Side-chain edits in a minibinder against an SRPBCC family protein

The surface covered by the binder belongs to an SRPBCC family protein from Pseudomonadota and spans helices, strands and the loops between them, mixing aromatic and aliphatic side chains with polar and charged ones. A 72-residue minibinder was edited against it in successive rounds, each starting from the current lead. All structures and binding effects described here were computed from models of the interface, and none was measured.

The target sequence was: MTKPAIFVTIVNHLAADIAAEPDAVWADIIDTFAEARQWQADGYVIERIDEPAAVLSGYRMQLEQDGDAADRRIVHITERDDTERRLSLFVEFLSVPNDVLVYATYHAREAPGGVHYTIDCHTRMGIEPPAEGSRTAVATAIDGLKSHFEAHLTGYLERVKARLEPA

The starting binder, which had no reliably modelled position on the target, was: MDKLEDILDFRKLFPGVLPSDEDIRNANDDELREIVKFLIRVSGFLGPVPVEDEEVEKLVKEVKEYVKEELS

Predicted starting complex, target first:
């Protein structure tokens, strides 16, 4: 099995306007990413990491429904500002061999008609080097990963809108 | 097939790590169900993706069509 030979950083910036109360969007962000309640509803087993020396809190998460720990992550809450409704995470992915690390910030900003919800995400990961090895070939690979991650984050934002906006 | 394309294309990000087209082609129904569940779960590393039995069965059916159309 060949390990990735180069590391890249994929940057995503997404936004959605959600016609809901700022506190409802914020509660949804907290339930999903800080308290991990939506992860638990999706089948993840959550183990809290509440060490006194930690800046904030964190948790280990893993899938239980398959009997094996197929998707294991350590999530660190690196910023929580309840006044600004901003949450930042650092996530270590343990079940993939290409050293995936994610830094994400979720921000529910009050706006006319509801909330301007932004996600800013930096993913550091290993990839197989492109055959040419040129800067252009690497940039093209990065753009492909960015588009793929954007599609997933867009899907998440669409599900948030569906969950929180009136029918 | 947006959901199917998303989970299958996700494999391209991790060559040699996630279940291959050959693994999918050779899978029986139980193995295929587990492959689909796995792909859904790992695709959610940037945000939660529900893994519900109804959706899994729907995607298994779509994967079988993928095998018939693209891998036969």
């Amino acid at each position: 099995m060949t390990k990735p030979a180069i590391f890249v950083t994929i940057v995503n910036h997404l936004a959605a306007d959600i016609a809901a109360e700022p506190d409802a969007v914020w509660a949804d962000i907290i339930d999903t990413f800080a308290e991990a309640r939506q992860w638990q509803a999706d089948g993840y087993v959550i183990e809290r990491i509440d060490e006194p020396a930690a800046v904030l809190s964190g948790y280990r998460m893993q899938l239980e429904q398959d009997g094996d720990a197929a998707d294991r992550r350590i999530v660190h809450i690196t910023e929580r500002d309840d006044t600004e409704r901003r949450l930042s995470l650092f996530v270590e992915f343990l079940s993939v061999p290409n050293d995936v690390l994610v830094y994400a910030t979720y921000h529910a900003r009050e706006a006319p008609g509801g909330v301007h919800y932004t996600i800013d995400c930096h993913t550091r990961m290993g990839i197989e080097p492109p055959a040419e090895g040129s800067r252009t070939a690497v940039a093209t690979a990065i753009d492909g990963l960015k588009s793929h991650f954007e599609a997933h984050l867009t899907g998440y934002l669409e599900r948030v809108k569906a969950r929180l906006e009136p029918a | 097939m947006d959901k199917l394309e998303d989970i299958l294309d996700f494999r391209k990000l991790f060559p040699g790590v996630l279940p291959s087209d050959e693994d999918i082609r050779n899978a029986n129904d139980d193995e295929l169900r587990e492959i689909v569940k796995f792909l859904i779960r790992v695709s959610g590393f940037l945000g939660p993706v529900p893994v519900e039995d109804e959706e899994v069965e729907k995607l298994v059916k779509e994967v079988k069509e993928y095998v018939k159309e693209e891998l036969s």

The first round changed leucine 46 to glutamine and glycine 47 to glutamine, in the loop after the binder's third helix. Neither original residue had contacts that could be assigned. Versus the starting design, the variant was predicted to be the stronger binder, and it became the current lead. Gln46 lay against the target's Val102 and hydrogen-bonded to Thr123, while Gln47 rested on the target's Leu153 and Tyr156. Glutamine offers both methylene groups for packing and an amide for hydrogen bonding, which may have anchored the loop, although the two edits could not be credited separately.

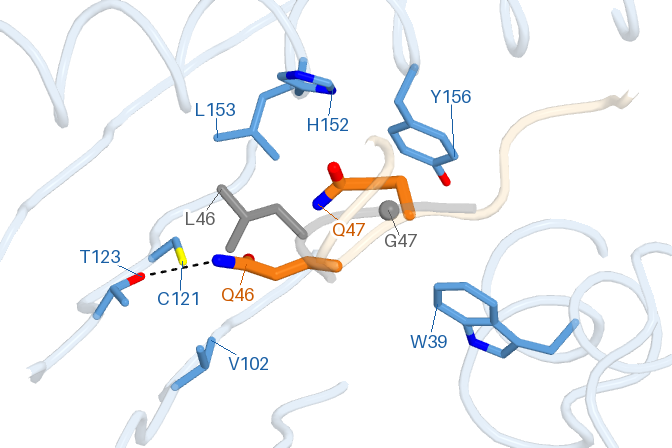
Leucine 46 and glycine 47 to glutamine, with old side chains in gray, new ones in orange and target residues, including Val102, Thr123, Leu153 and Tyr156, in blue. Dashes in these pictures mark polar contacts in a single prediction; the description keeps to bonds found in a majority of the models.

The next round changed proline 50 to arginine, further along the same loop, where the proline had rested against the target's Arg159. In short, the prediction was much worse binding. The binder no longer had a dependable placement. The edit probably loosened the loop while bringing one positive charge up against another.

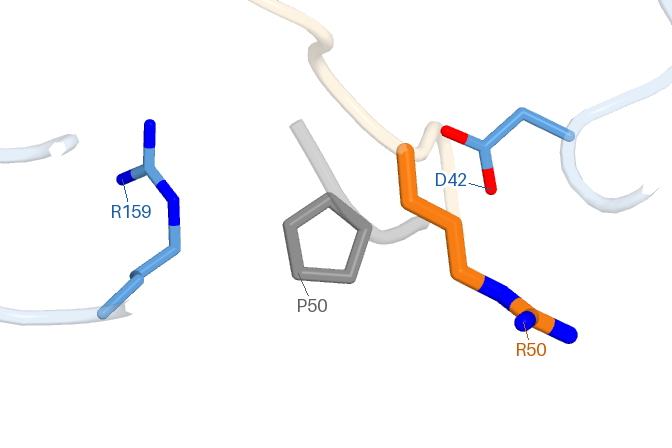
Proline 50 to arginine, with the target's Asp42 and Arg159.

The same contact with the target's Arg159 was at stake in the edit of proline 50 to lysine. Following this edit, the complex was predicted to be far less stable, and its arrangement was again uncertain. Lysine shares arginine's charge and flexibility, so the same explanation plausibly applied.

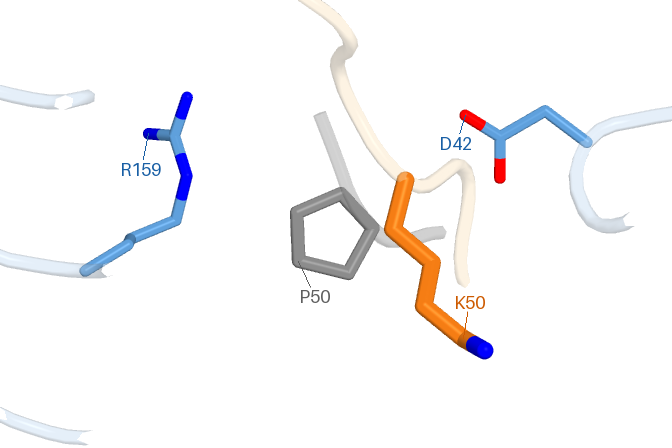
Proline 50 to lysine, beside the target's Asp42 and Arg159.

Another round changed proline 48 to methionine. This loop proline had packed against the target's Thr32, Gln38 and Trp39, and its backbone had hydrogen-bonded to Arg159. Relative to the current lead, the edit seemed to strongly disfavor complex formation in the model, leaving no trustworthy binding position. Methionine is also nonpolar, so the loss suggested that the compact ring and restrained backbone mattered more than hydrophobicity alone.

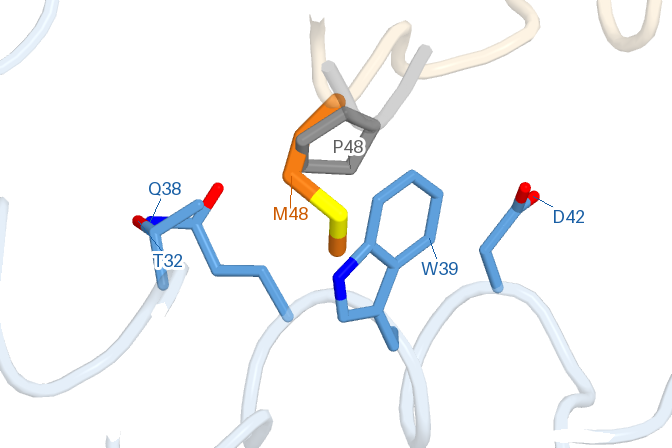
Proline 48 to methionine, with the target's Thr32, Gln38, Trp39 and Asp42.

The edit of glutamine 47 to aspartate replaced the side chain lying on the target's Leu153 and Tyr156. If tested, this variant would be expected to come out behind the current lead. Its contacts could not be established, but a shorter, charged side chain would probably reach this largely nonpolar patch less well and be costlier to bury there.

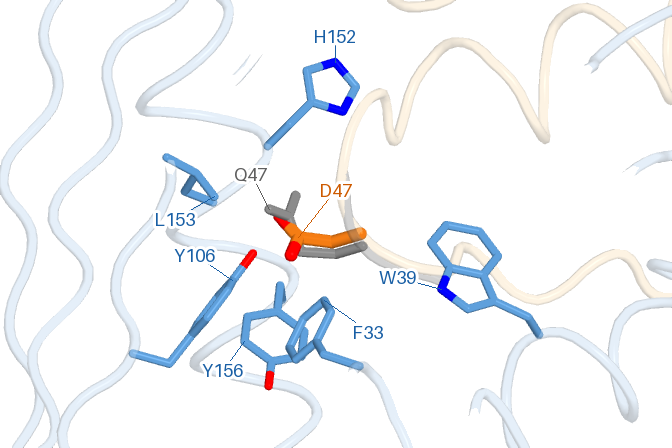
Glutamine 47 to aspartate, near the target's Phe33, Leu153 and Tyr156.

In the binder's first helix, aspartate 6 to threonine was combined with leucine 13 to alanine. Asp6 had hydrogen-bonded to the target's His152, while Leu13 had packed against the target's Leu145 and Phe149 and made a backbone hydrogen bond to Asn98. According to the prediction, the variant bound worse than the current lead, and it found no settled position. Losing the carboxylate, the bulk at position 13 or both could have been responsible.

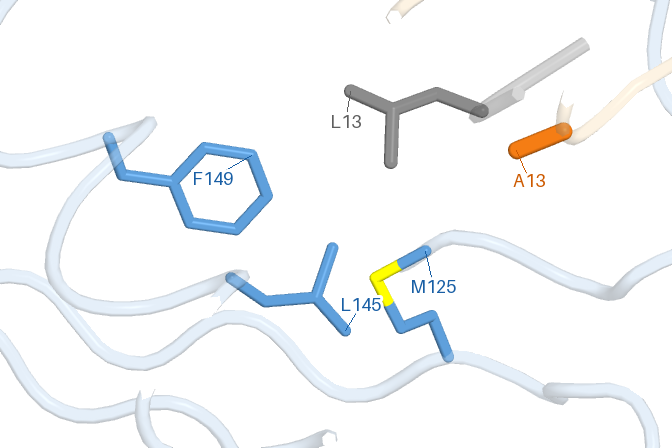
Leucine 13 to alanine, laid onto the earlier design's pose, with the target's Met125, Leu145 and Phe149.

The following round combined methionine 1 to phenylalanine, phenylalanine 14 to isoleucine and proline 50 to leucine. The original loop residues had, respectively, grazed the target's His148, leaned on its Val96 and rested on its Arg159. Against the current lead, the variant was probably the weaker binder, and its modelled placement was unreliable. No single edit could be blamed, though the result was consistent with a preference for proline at position 50 even over an uncharged replacement.

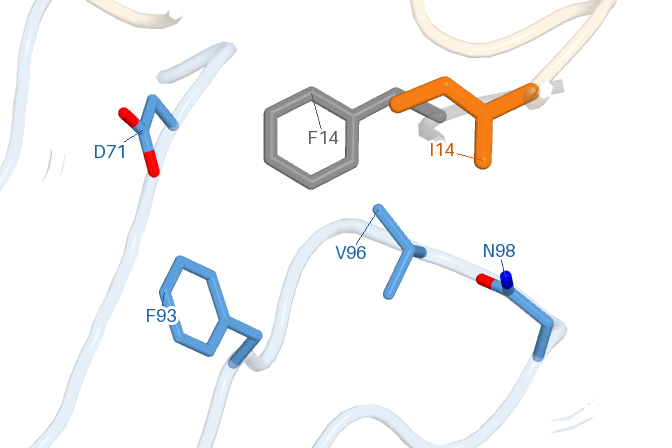
Phenylalanine 14 to isoleucine, laid onto the earlier design's pose, with the target's Phe93, Val96 and Asn98.

In the third helix, glutamate 34 to glutamine was paired with valine 42 to alanine. Glu34 had only brushed the target's Gln65, and Val42 had packed against the target's Asp71. The computed verdict was likely worse binding, with no clear docking arrangement. Alanine may have been too short to maintain the packing, but the lost charge at position 34 could also have contributed.

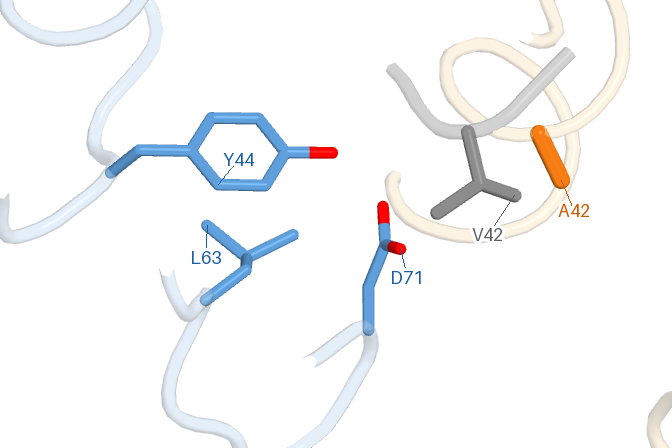
Valine 42 to alanine, with the target's Tyr44, Leu63 and Asp71.

The edit of arginine 41 to glutamine, in the same helix, replaced a side chain that had hydrogen-bonded to the backbone of the target's Asp42 and lain against Leu63. After this edit, the predicted complex was less stable and could not be positioned with confidence. Glutamine is shorter and has a smaller flat end group, so it may have covered this surface less well.

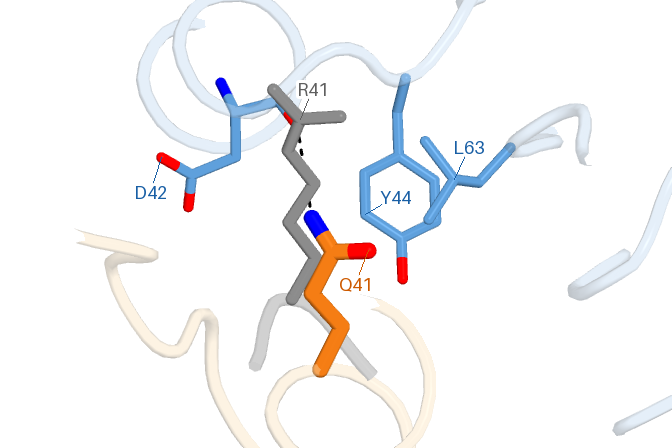
Arginine 41 to glutamine, with the target's Asp42, Tyr44 and Leu63.

Next came valine 42 to methionine, at the helix position touching the target's Asp71. Compared with the current lead, the edit appeared to favor complex formation in the model, and it was carried forward. Met42 kept the same partner. Elsewhere, the backbone of the binder's Ser43 gained a hydrogen bond to the target's His148, Gln46 exchanged the target's Val102 for Phe149, and Gln47 reached the target's Phe33. The longer, unbranched side chain, which also suits a helix better than valine, may have let the adjoining loop settle more closely.

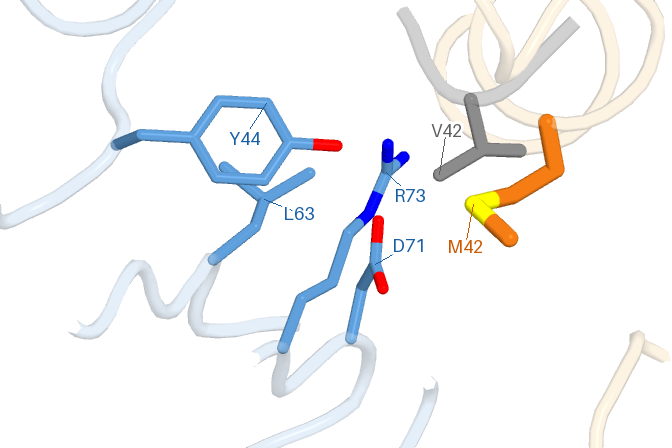
Valine 42 to methionine, with the target's Tyr44, Leu63, Asp71 and Arg73.

Leucine 13 to histidine followed in the first helix. At this stage Leu13 packed against the target's Leu145 and made a backbone hydrogen bond to Asn98. In a test, the variant would be expected to finish ahead of the current lead, which it therefore replaced. His13 lay against the target's Met125, Ile127 and Leu145, and its flat ring may have covered this patch more broadly. The binder's Ser43 also gained a side-chain hydrogen bond to the target's His148, while Asp6 lost its bond to the target's His152.

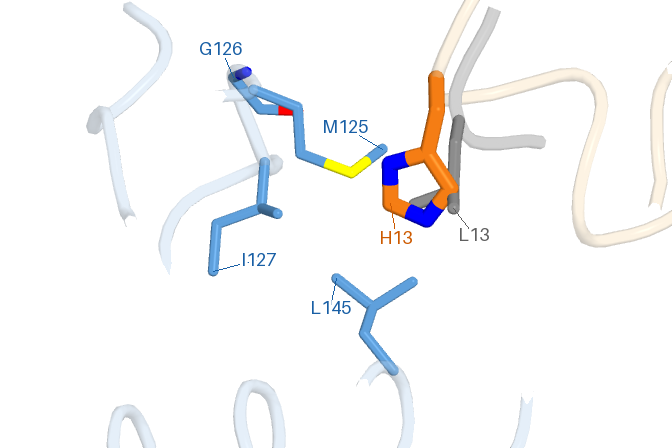
Leucine 13 to histidine, with the target's Met125, Gly126, Ile127 and Leu145.

Arginine 41 to histidine was then combined with glycine 44 to alanine in the third helix. By now Arg41 made only glancing contact with the target's Asp42 and Leu63, as did Gly44 with the target's His152. According to the prediction, the variant bound about as well as the current lead, and it was not adopted. His41 packed more fully against the same partners, Ala44 remained marginal, and Asp6 regained its hydrogen bond. However, the binder's Phe38 and Phe45 lost contact with the target's Leu63 and Thr123, respectively, and its Glu31 approached the like-charged Asp66 of the target. Gains and losses may have cancelled.

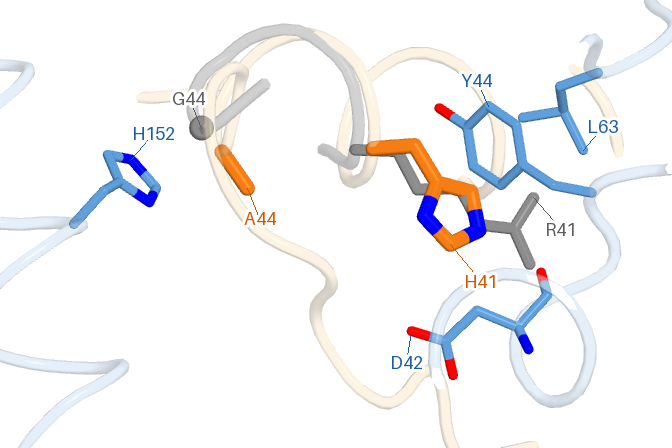
Arginine 41 to histidine and glycine 44 to alanine, with the target's Asp42, Tyr44, Leu63 and His152.

Another round joined phenylalanine 38 to leucine with arginine 41 to histidine and glycine 44 to alanine. Phe38, also in the third helix, had touched the target's Leu63, Gln65, Ala70 and Asp71, while the other two residues made the light contacts just described. Versus the current lead, this variant was predicted to be the stronger binder, and all three edits were kept. Leu38 sat on the target's Leu63 and Ala70, His41 on its Asp42 and Tyr44, and Ala44 on its His152, while the binder's Glu34 settled against the target's Gln65. Since the other two edits together had been neutral, leucine made the difference in this background, perhaps because its smaller size let the helix seat more closely.

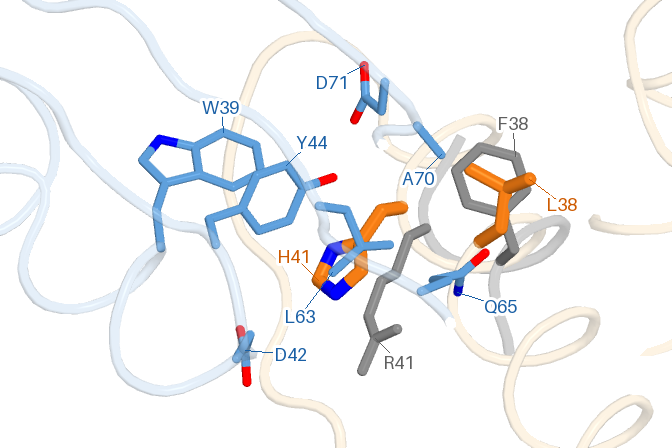
Phenylalanine 38 to leucine and arginine 41 to histidine, with target residues including Asp42, Tyr44, Leu63 and Ala70.

The edit of alanine 44 to serine added a hydroxyl to the methyl group resting on the target's His152. The prediction, in brief, was much worse binding. Ser44 still touched His152, and new contacts appeared elsewhere, including a backbone hydrogen bond from the binder's His41 to the target's Arg73. However, the binder's Glu34 and Ser43 lost hydrogen bonds to the target's Asp66 backbone and His148, and Leu38 left the target's Leu63. The hydroxyl may have shifted the helix, though the local contact alone did not explain so large an effect.

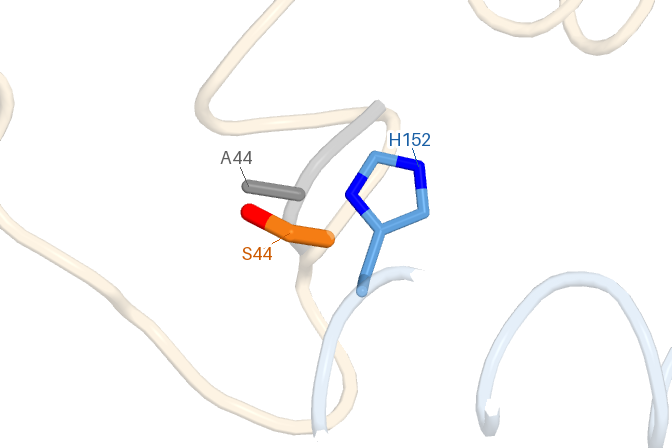
Alanine 44 to serine, beside the target's His152.

Histidine 13 to glycine removed a side chain that now packed against the target's Leu145. With this edit, the complex was computed to be far less stable. Gly13 made no lasting contact, and the binder's Phe10 and Phe14 came away from the target's Phe149 and Val100, respectively. New contacts of the binder's Ser43 and Gln47 with the target's His152 apparently did not compensate. Glycine probably both left a gap and weakened the first helix.

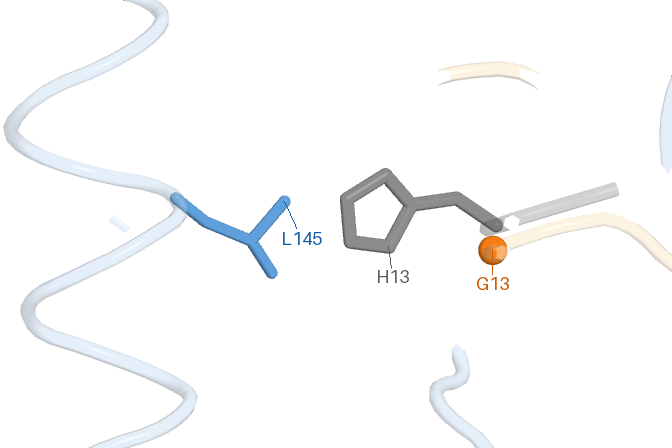
Histidine 13 to glycine, beside the target's Leu145.

Phenylalanine 14 to tyrosine altered a loop residue nestled against the target's Val96, Val100 and Met125. Relative to the current lead, the edit seemed to strongly disfavor the modelled complex. Tyr14 kept those partners and added the target's Pro97, but the binder's Glu34 lost its bond to the target's Asp66 backbone and Val49 left the target's Arg159. Burying a hydroxyl among nonpolar side chains may have been costly, although the contacts did not explain the distant losses.

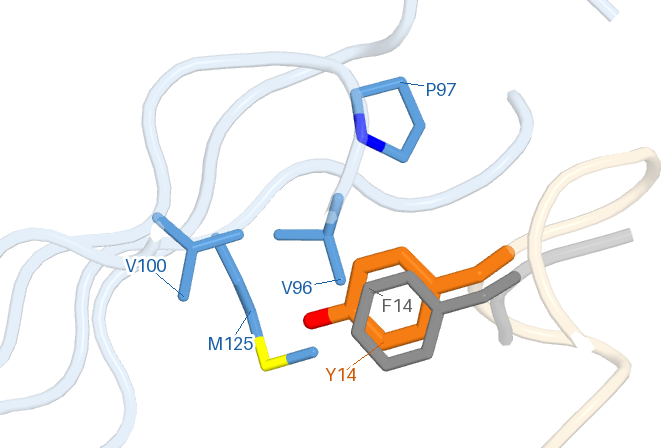
Phenylalanine 14 to tyrosine, with the target's Val96, Pro97, Val100 and Met125.

The best design overall thus carried His13, Leu38, His41, Met42, Ala44, Gln46 and Gln47. It was predicted to bind far better than the starting design, through a confidently modelled interface.

Its sequence was: MDKLEDILDFRKHFPGVLPSDEDIRNANDDELREIVKLLIHMSAFQQPVPVEDEEVEKLVKEVKEYVKEELS

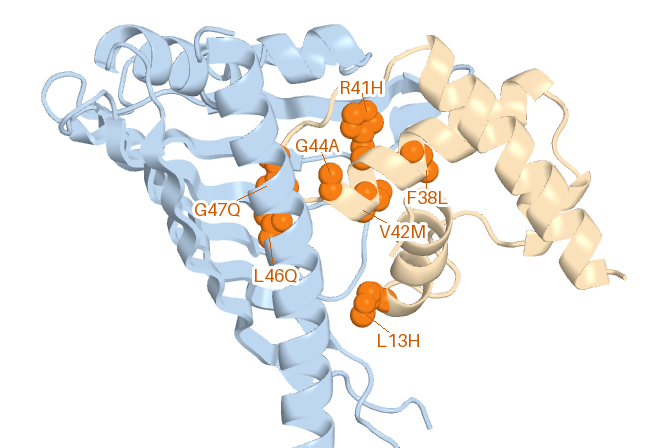
The final complex, with the target in pale blue, the binder in pale orange and side chains that differ from the start as orange spheres.

Taken together, the predictions favored a binder anchored by the loop after its third helix. There, Phe45 packed against the target's Phe93, Val100 and Phe149, although this position was never varied. Long, neutral glutamines suited positions 46 and 47, the first hydrogen-bonding to the target's Thr123 and the second covering its Phe33, Leu153 and Tyr156. Prolines were preferred at 48 and 50, by the target's Trp39 and Arg159. Along the third helix, the models favored leucine at 38, together with histidine at 41 and alanine at 44, and methionine at 42. In and just after the first helix, they favored histidine at 13 and a nonpolar aromatic ring at 14, while Asp6 and Ser43 supplied hydrogen bonds to the target's His148 and His152. The predictions argued against replacing either proline, placing aspartate at 47 or glutamine at 41, stripping the side chain from 13, and adding a hydroxyl at 14 or 44.